Side-chain substitutions in a minibinder against SecB

The target was the protein-export chaperone SecB from an unclassified Mesotoga, possibly a single domain of it: MKPKIAGFQLVSHTIRSLSFEIRGELKEVSLKPDLDLIPKYEIRRKDERLSGELCLDISYNLKSGKKIIIAFKAIITGLFVSTRNMQEEEFERFIKYSGTPMLIQMARGLLISISAEAGLTPPIIIPMINSTTCFEEK

The starting design was a helical minibinder of 64 residues: SNLYFYILVIMVFSDLLKKAKTKKERKETYEIRTPAFYQVAYNFEASGDKEMAEEVLKYLEDQQ

The two are predicted to dock like this:
């Protein structure tokens, strides 16, 4: 039996900021990726339901040495709600571990589309990374 | 892109399952992953890849 979607739904999302720049010549064969992800969230309770706003700040640069050749930045916000009575700690885990991958995928799609429009072949794809590390203490 | 999303979700939850110390933590991880996998399946379906959408859902069921 499949578990029910346990009371966690993405209600809406907004691209708050989006920039894409080509800052140099694309003749270099080996551009080094530099990816930074900064998730932030705020959880509020209203009646018996929780709502949460997850804001993901993504910076993805392709470098030749120390020079940034491609600069991509996006700030994407997602609004999530619980559809059942749920403890705030449980909802927080849904945001961190289900919500964040969803927003990362949105950013990946944006970069693919905009880099293709810029005439890059192949389009630029944000690499596969384990987003749980954004929430780990060091 | 949809394959990257699928692999991303698999990596996240495989890592969380390895770090789960109790039966309660493992059960919670299985519950928490469901919306992400449903989104993966939906994205495959929306792009016309119904076979992969079904495979994602079967993978989710087999893991439980």
């Amino acid at each position: 039996m499949k578990p029910k979607i346990a009371g966690f739904q993405l209600v809406s999302h907004t691209i708050r900021s989006l920039s894409f720049e080509i800052r140099g010549e694309l003749k270099e064969v080996s551009l080094k990726p530099d990816l930074d992800l900064i998730p932030k969230y705020e959880i509020r309770r209203k009646d018996e339901r929780l709502s949460g706003e997850l804001c993901l700040d993504i910076s993805y640069n392709l470098k030749s040495g120390k020079k940034i050749i491609i600069a991509f930045k996006a700030i994407i916000t997602g609004l999530f709600v619980s559809t059942r009575n749920m403890q705030e700690e449980e909802f927080e885990r849904f945001i961190k571990y289900s919500g964040t991958p969803m927003l990362i995928q949105m950013a990946r799609g944006l970069l693919i589309s905009i880099s293709a429009e810029a005439g890059l072949t192949p389009p630029i794809i944000i690499p596969m990374i384990n987003s749980t590390t954004c929430f780990e203490e060091k | 892109s949809n394959l990257y999303f699928y692999i991303l979700v698999i990596m996240v939850f495989s890592d969380l399952l390895k770090k789960a110390k109790t039966k309660k933590e493992r059960k919670e991880t299985y519950e928490i992953r469901t919306p992400a996998f449903y989104q993966v399946a939906y994205n495959f379906e929306a792009s016309g890849d119904k076979e992969m959408a079904e495979e994602v859902l079967k993978y989710l069921e087999d893991q439980q």

The site combined a helical face of the target, including Y97, S98, P101 and Q105, with the neighbouring stretch from I125 to T132. The binder's first helix lay across both, while its second helix reached the target's F8, F94 and S98. All structures and changes in binding described here came from computation, not experiment. Each candidate carried one substitution in the binder and was compared with the template, meaning the best design up to that point.

We begin in the first helix with D15→W, which was expected to reduce affinity sharply. The aspartate had rested against the target's N130 and hydrogen-bonded to T132, despite the like charge of E136 nearby. With tryptophan, no reliable bound arrangement emerged. The large ring may have suited this polar spot poorly.

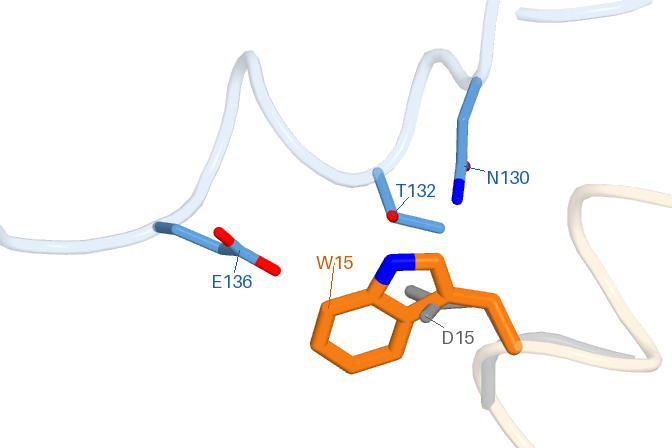
D15→W laid onto the template's pose near the target's N130, T132 and E136, with the old side chain gray, the new one orange and target residues blue. Here and below, any dashes link polar atoms that lie close in one sampled model; the text goes by what most predictions agree on, which may be fewer bonds.

For D15→S, the predicted effect was also strongly negative, and the binder's placement was again uncertain. Serine is small and polar, so bulk could not explain both results. More likely, neither replacement reproduced the aspartate's hydrogen bond to the target's T132.

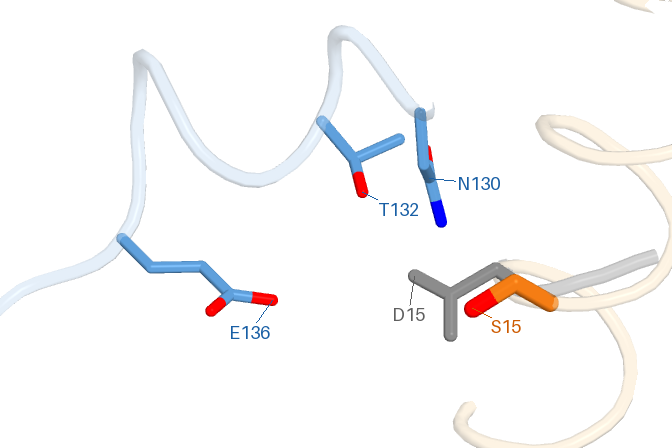
D15→S laid onto the template's pose, with the target's N130, T132 and E136.

One residue along, L16→Y was expected to cost a great deal of affinity. Leucine had packed against the target's Y97 and T132, whereas the tyrosine candidate had no dependable pose. A longer, rigid aromatic side chain may have been hard to accommodate there.

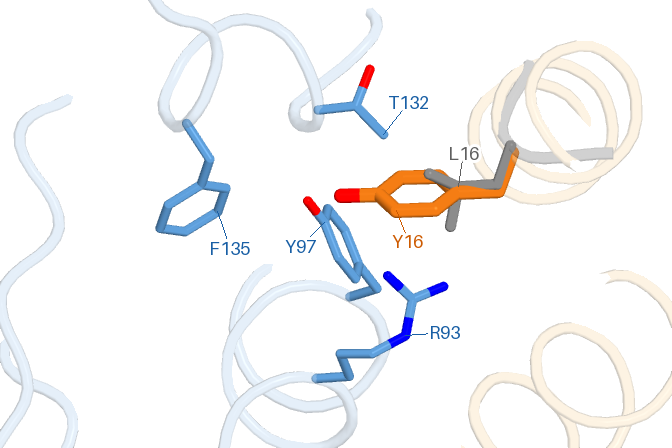
L16→Y laid onto the template's pose, among the target's R93, Y97, T132 and F135.

Near the binder's amino terminus, N2→S had a negative predicted effect. The asparagine had only grazed the target's Q105, yet the candidate could not be placed with confidence. So light a contact did not explain the loss.

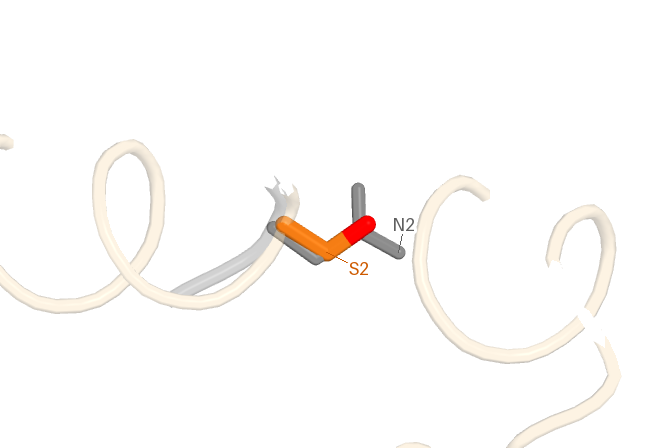
N2→S, with no target residue near enough to be drawn.

In the second helix, I32→A was expected to reduce affinity greatly. Isoleucine had packed against the target's R93 and F94, and its backbone had hydrogen-bonded to S98. The alanine candidate gave no trustworthy complex, probably because a methyl group supplied too little nonpolar surface to hold this helix in place.

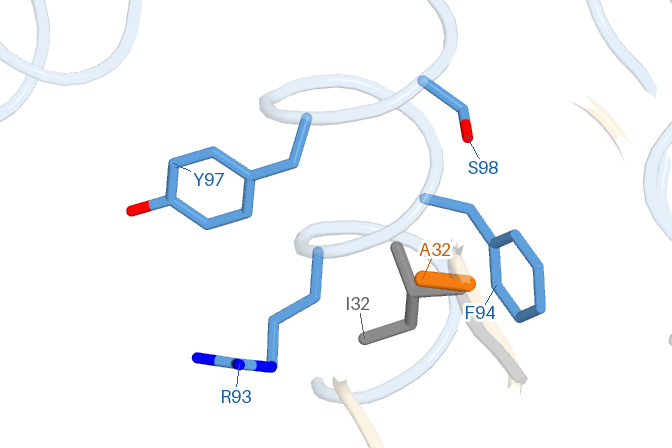
I32→A laid onto the template's pose, beside the target's R93, F94, Y97 and S98.

Back in the first helix, L8→D was expected to enhance affinity greatly. Leucine had lain against the target's P101 and I104. Aspartate instead formed a salt bridge with R108 and a hydrogen bond to the backbone of I129, while the binder's Y4 gained packing against the target's P127. Placing a charge in an interface carries the cost of stripping away its water, but these two polar partners apparently more than repaid it. This candidate became the template.

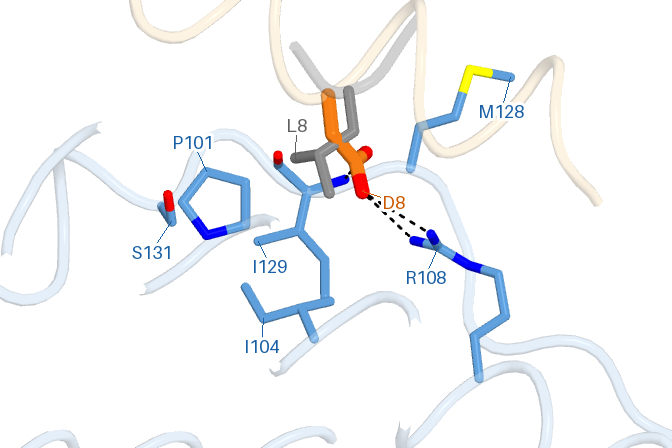
L8→D among the target's P101, I104, R108, M128, I129 and S131.

At the same position, the predicted effect of D8→E was negative. Glutamate kept both polar interactions and even packed against the target's I129, but the binder's V12 lost contact with the target's Y97. The extra methylene may have nudged the helix away, suggesting that length mattered as well as charge. Aspartate stayed.

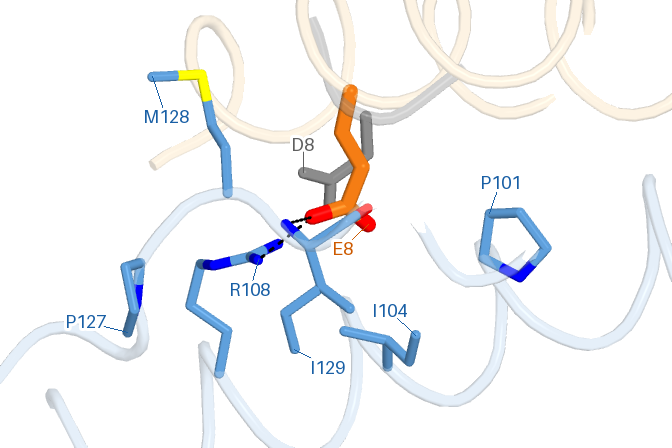
D8→E with the target's P101, I104, R108, P127, M128 and I129.

With E31→W, affinity was expected to fall. In the template, this second-helix glutamate formed a salt bridge with the target's R84 while sitting near the like-charged E90. Tryptophan hydrogen-bonded to E90, and the binder's Y38 gained contact with the target's K4, but these gains seemingly did not offset the lost ion pair or the added bulk.

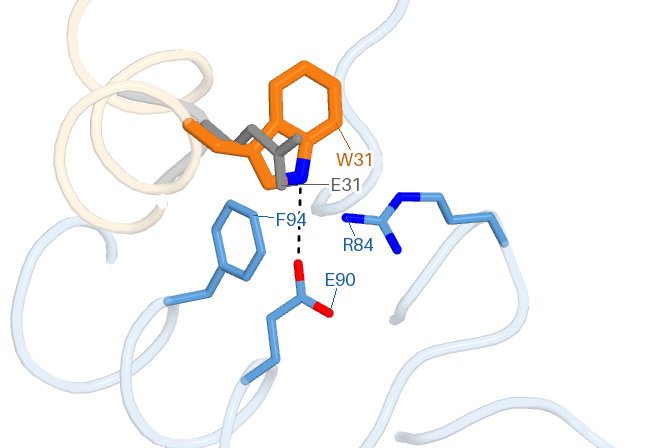
E31→W near the target's R84, E90 and F94.

Further along that helix, Y38→L left predicted affinity about the same. Tyrosine had packed against the target's A6, whereas leucine merely brushed K4 and A6. A salt bridge between the binder's E28 and the target's R93 also disappeared. The ring seemed dispensable, but the template was retained.

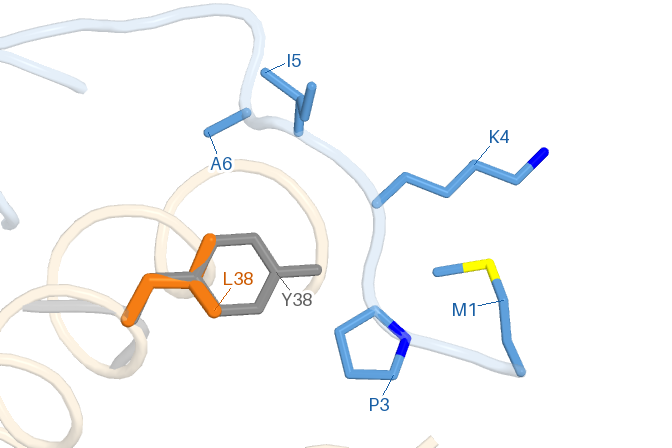
Y38→L beside the target's M1, P3, K4, I5 and A6.

For Y38→N, the predicted effect was positive. Asparagine traded the packing on the target's A6 for a hydrogen bond to the backbone of K4. The binder's T34 gained contact with the target's K4 and A6, and D8 with I129, although L16 lost its contact with T132. A loop leaves backbone groups available for bonding, which a short amide could plausibly exploit and leucine could not. The substitution was carried forward.

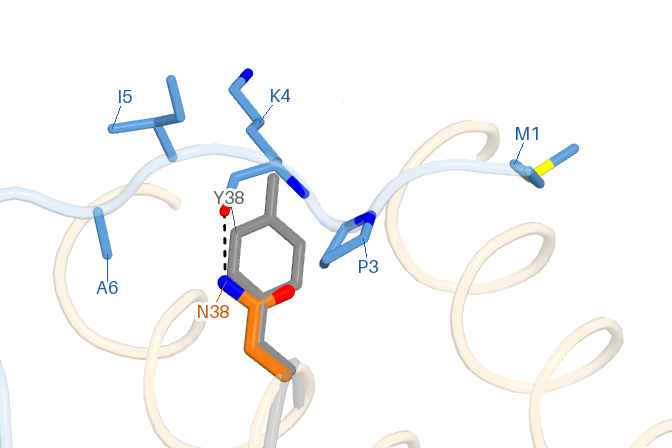
Y38→N beside the target's M1, P3, K4, I5 and A6.

Also in the second helix, R33→M was expected to reduce affinity severely. Arginine had made only a glancing contact with the target's S98, yet methionine left the binding pose unresolved. The contacts offered no clear reason.

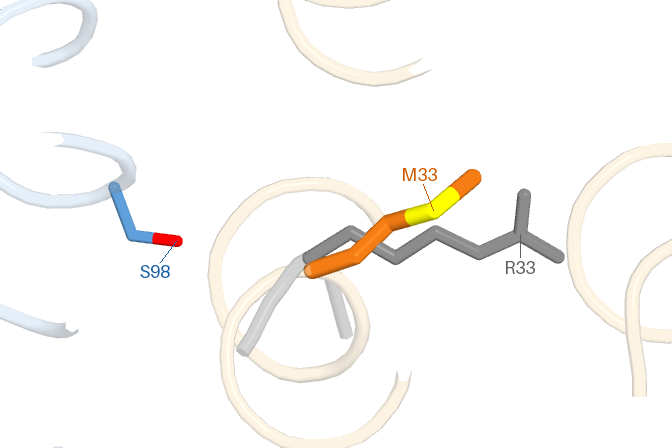
R33→M laid onto the template's pose, next to the target's S98.

In the first helix, M11→L had an essentially neutral predicted effect. Methionine had spanned the target's M128, I129 and N130, while leucine reached only N130. The binder's L16 regained contact with the target's T132, and D8 lost its packing on I129. The position appeared to tolerate a shorter nonpolar side chain, though methionine was kept.

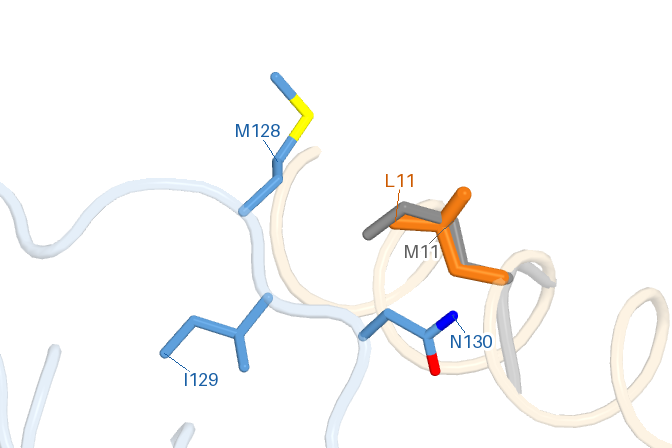
M11→L against the target's M128, I129 and N130.

A turn earlier, I7→G was expected to make little difference to affinity. Isoleucine had packed against the target's M128, which glycine scarcely reached, and the binder's D8 again lost its packing on I129. These contacts apparently contributed little. The template remained unchanged.

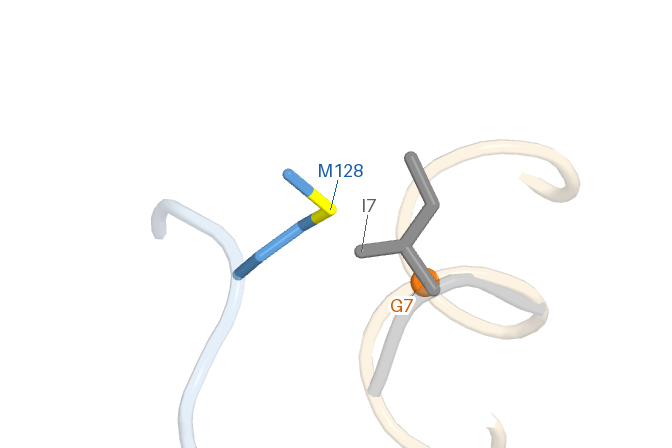
I7→G next to the target's M128.

The predicted effect of T34→F, in the second helix, was negative. Threonine had touched the target's K4 and A6, but phenylalanine kept only K4, and the binder's Q64 lost its own contact with that lysine. The ring may have been too large to let the target's amino-terminal loop lie close.

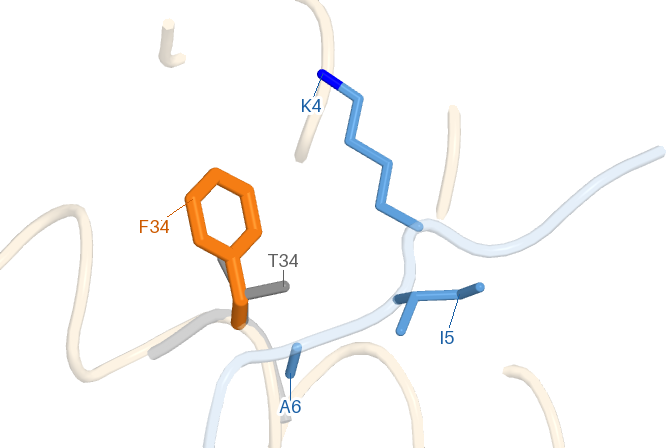
T34→F alongside the target's K4, I5 and A6.

Next door, R33→N was expected to enhance affinity. Asparagine only skimmed the target's Y97 and S98, but its neighbours shifted. The binder's I32 gained packing on the target's Y97, P35 met S98, and the backbone of A36 hydrogen-bonded to S98. Three contacts between binder and target were lost: F13 with Y97, T34 with A6, and the salt bridge from E31 to R84. Perhaps a short polar residue let the helix seat more closely than the longer arginine or methionine did. This became the new template.

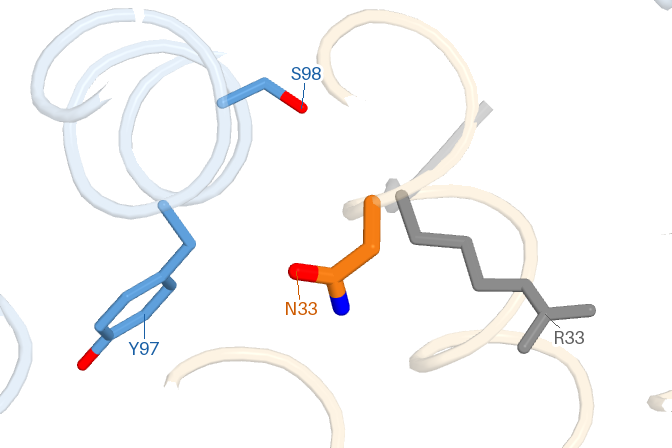
R33→N near the target's Y97 and S98.

For P35→I, a large drop in affinity was expected. Proline had nestled among the target's A6, F8, F94 and S98. Isoleucine lost A6, and the hydrogen bond from the binder's A36 to S98 vanished. The binder's D15 gained packing on the target's T132, and E28 and E31 regained salt bridges with R93 and R84, but these did not compensate. Proline's compact ring, or the shape it gave the helix, probably suited this spot.

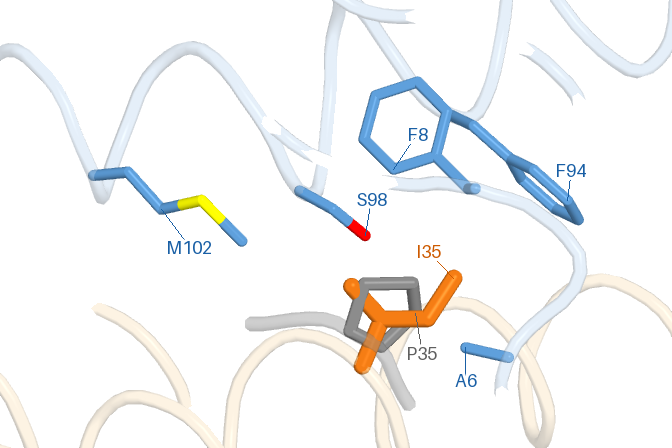
P35→I among the target's A6, F8, F94, S98 and M102.

In the first helix, L16→F had a negative predicted effect. Both side chains packed against the target's Y97, so the contacts alone did not explain it. Together with the earlier tyrosine, the result suggested that an aromatic ring fitted here less well than leucine.

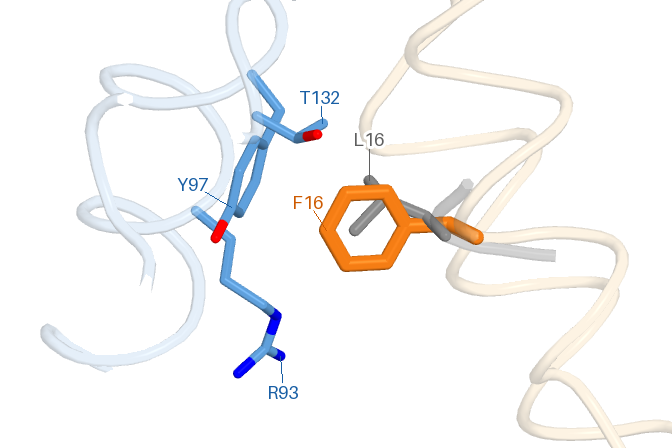
L16→F with the target's R93, Y97 and T132.

The best design overall combined L8→D, Y38→N and R33→N. Its interface was modelled with confidence, and it was expected to bind far more strongly than the starting design: SNLYFYIDVIMVFSDLLKKAKTKKERKETYEINTPAFNQVAYNFEASGDKEMAEEVLKYLEDQQ

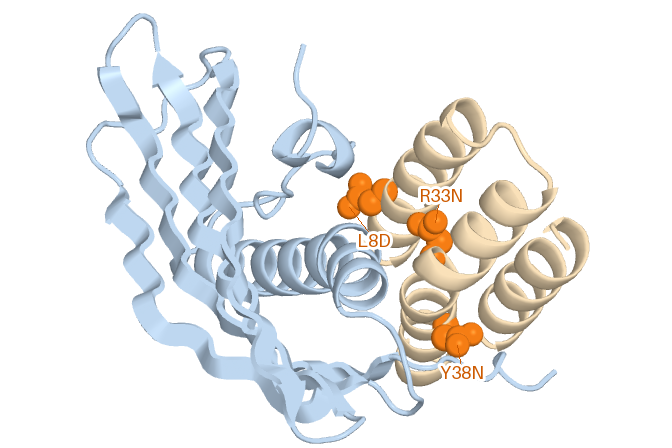
The whole final complex, with the target pale blue, the binder pale orange and the side chains that differ from the start shown as orange spheres.

So what did this target want from a binder? The predictions favored short polar side chains with well-placed partners: aspartate at binder position 8 for the target's R108 and the I129 backbone, aspartate at 15 for T132, and asparagine at 38 for the K4 backbone. Asparagine was also preferred at 33, probably for an indirect reason. Nonpolar packing was best served by the binder's L16 against the target's Y97, I32 against R93, F94 and Y97, and P35 against A6, F8, F94 and S98. The binder's Y4, F5 and third helix also contacted the target but went untested, while positions 7 and 11 tolerated the changes tried.

The predictions argued against aromatic rings at binder positions 15, 16, 31 and 34, serine at 2 or 15, and lengthening the acid at 8. They also disfavored trimming I32 to alanine, placing methionine at 33, and exchanging P35 for isoleucine.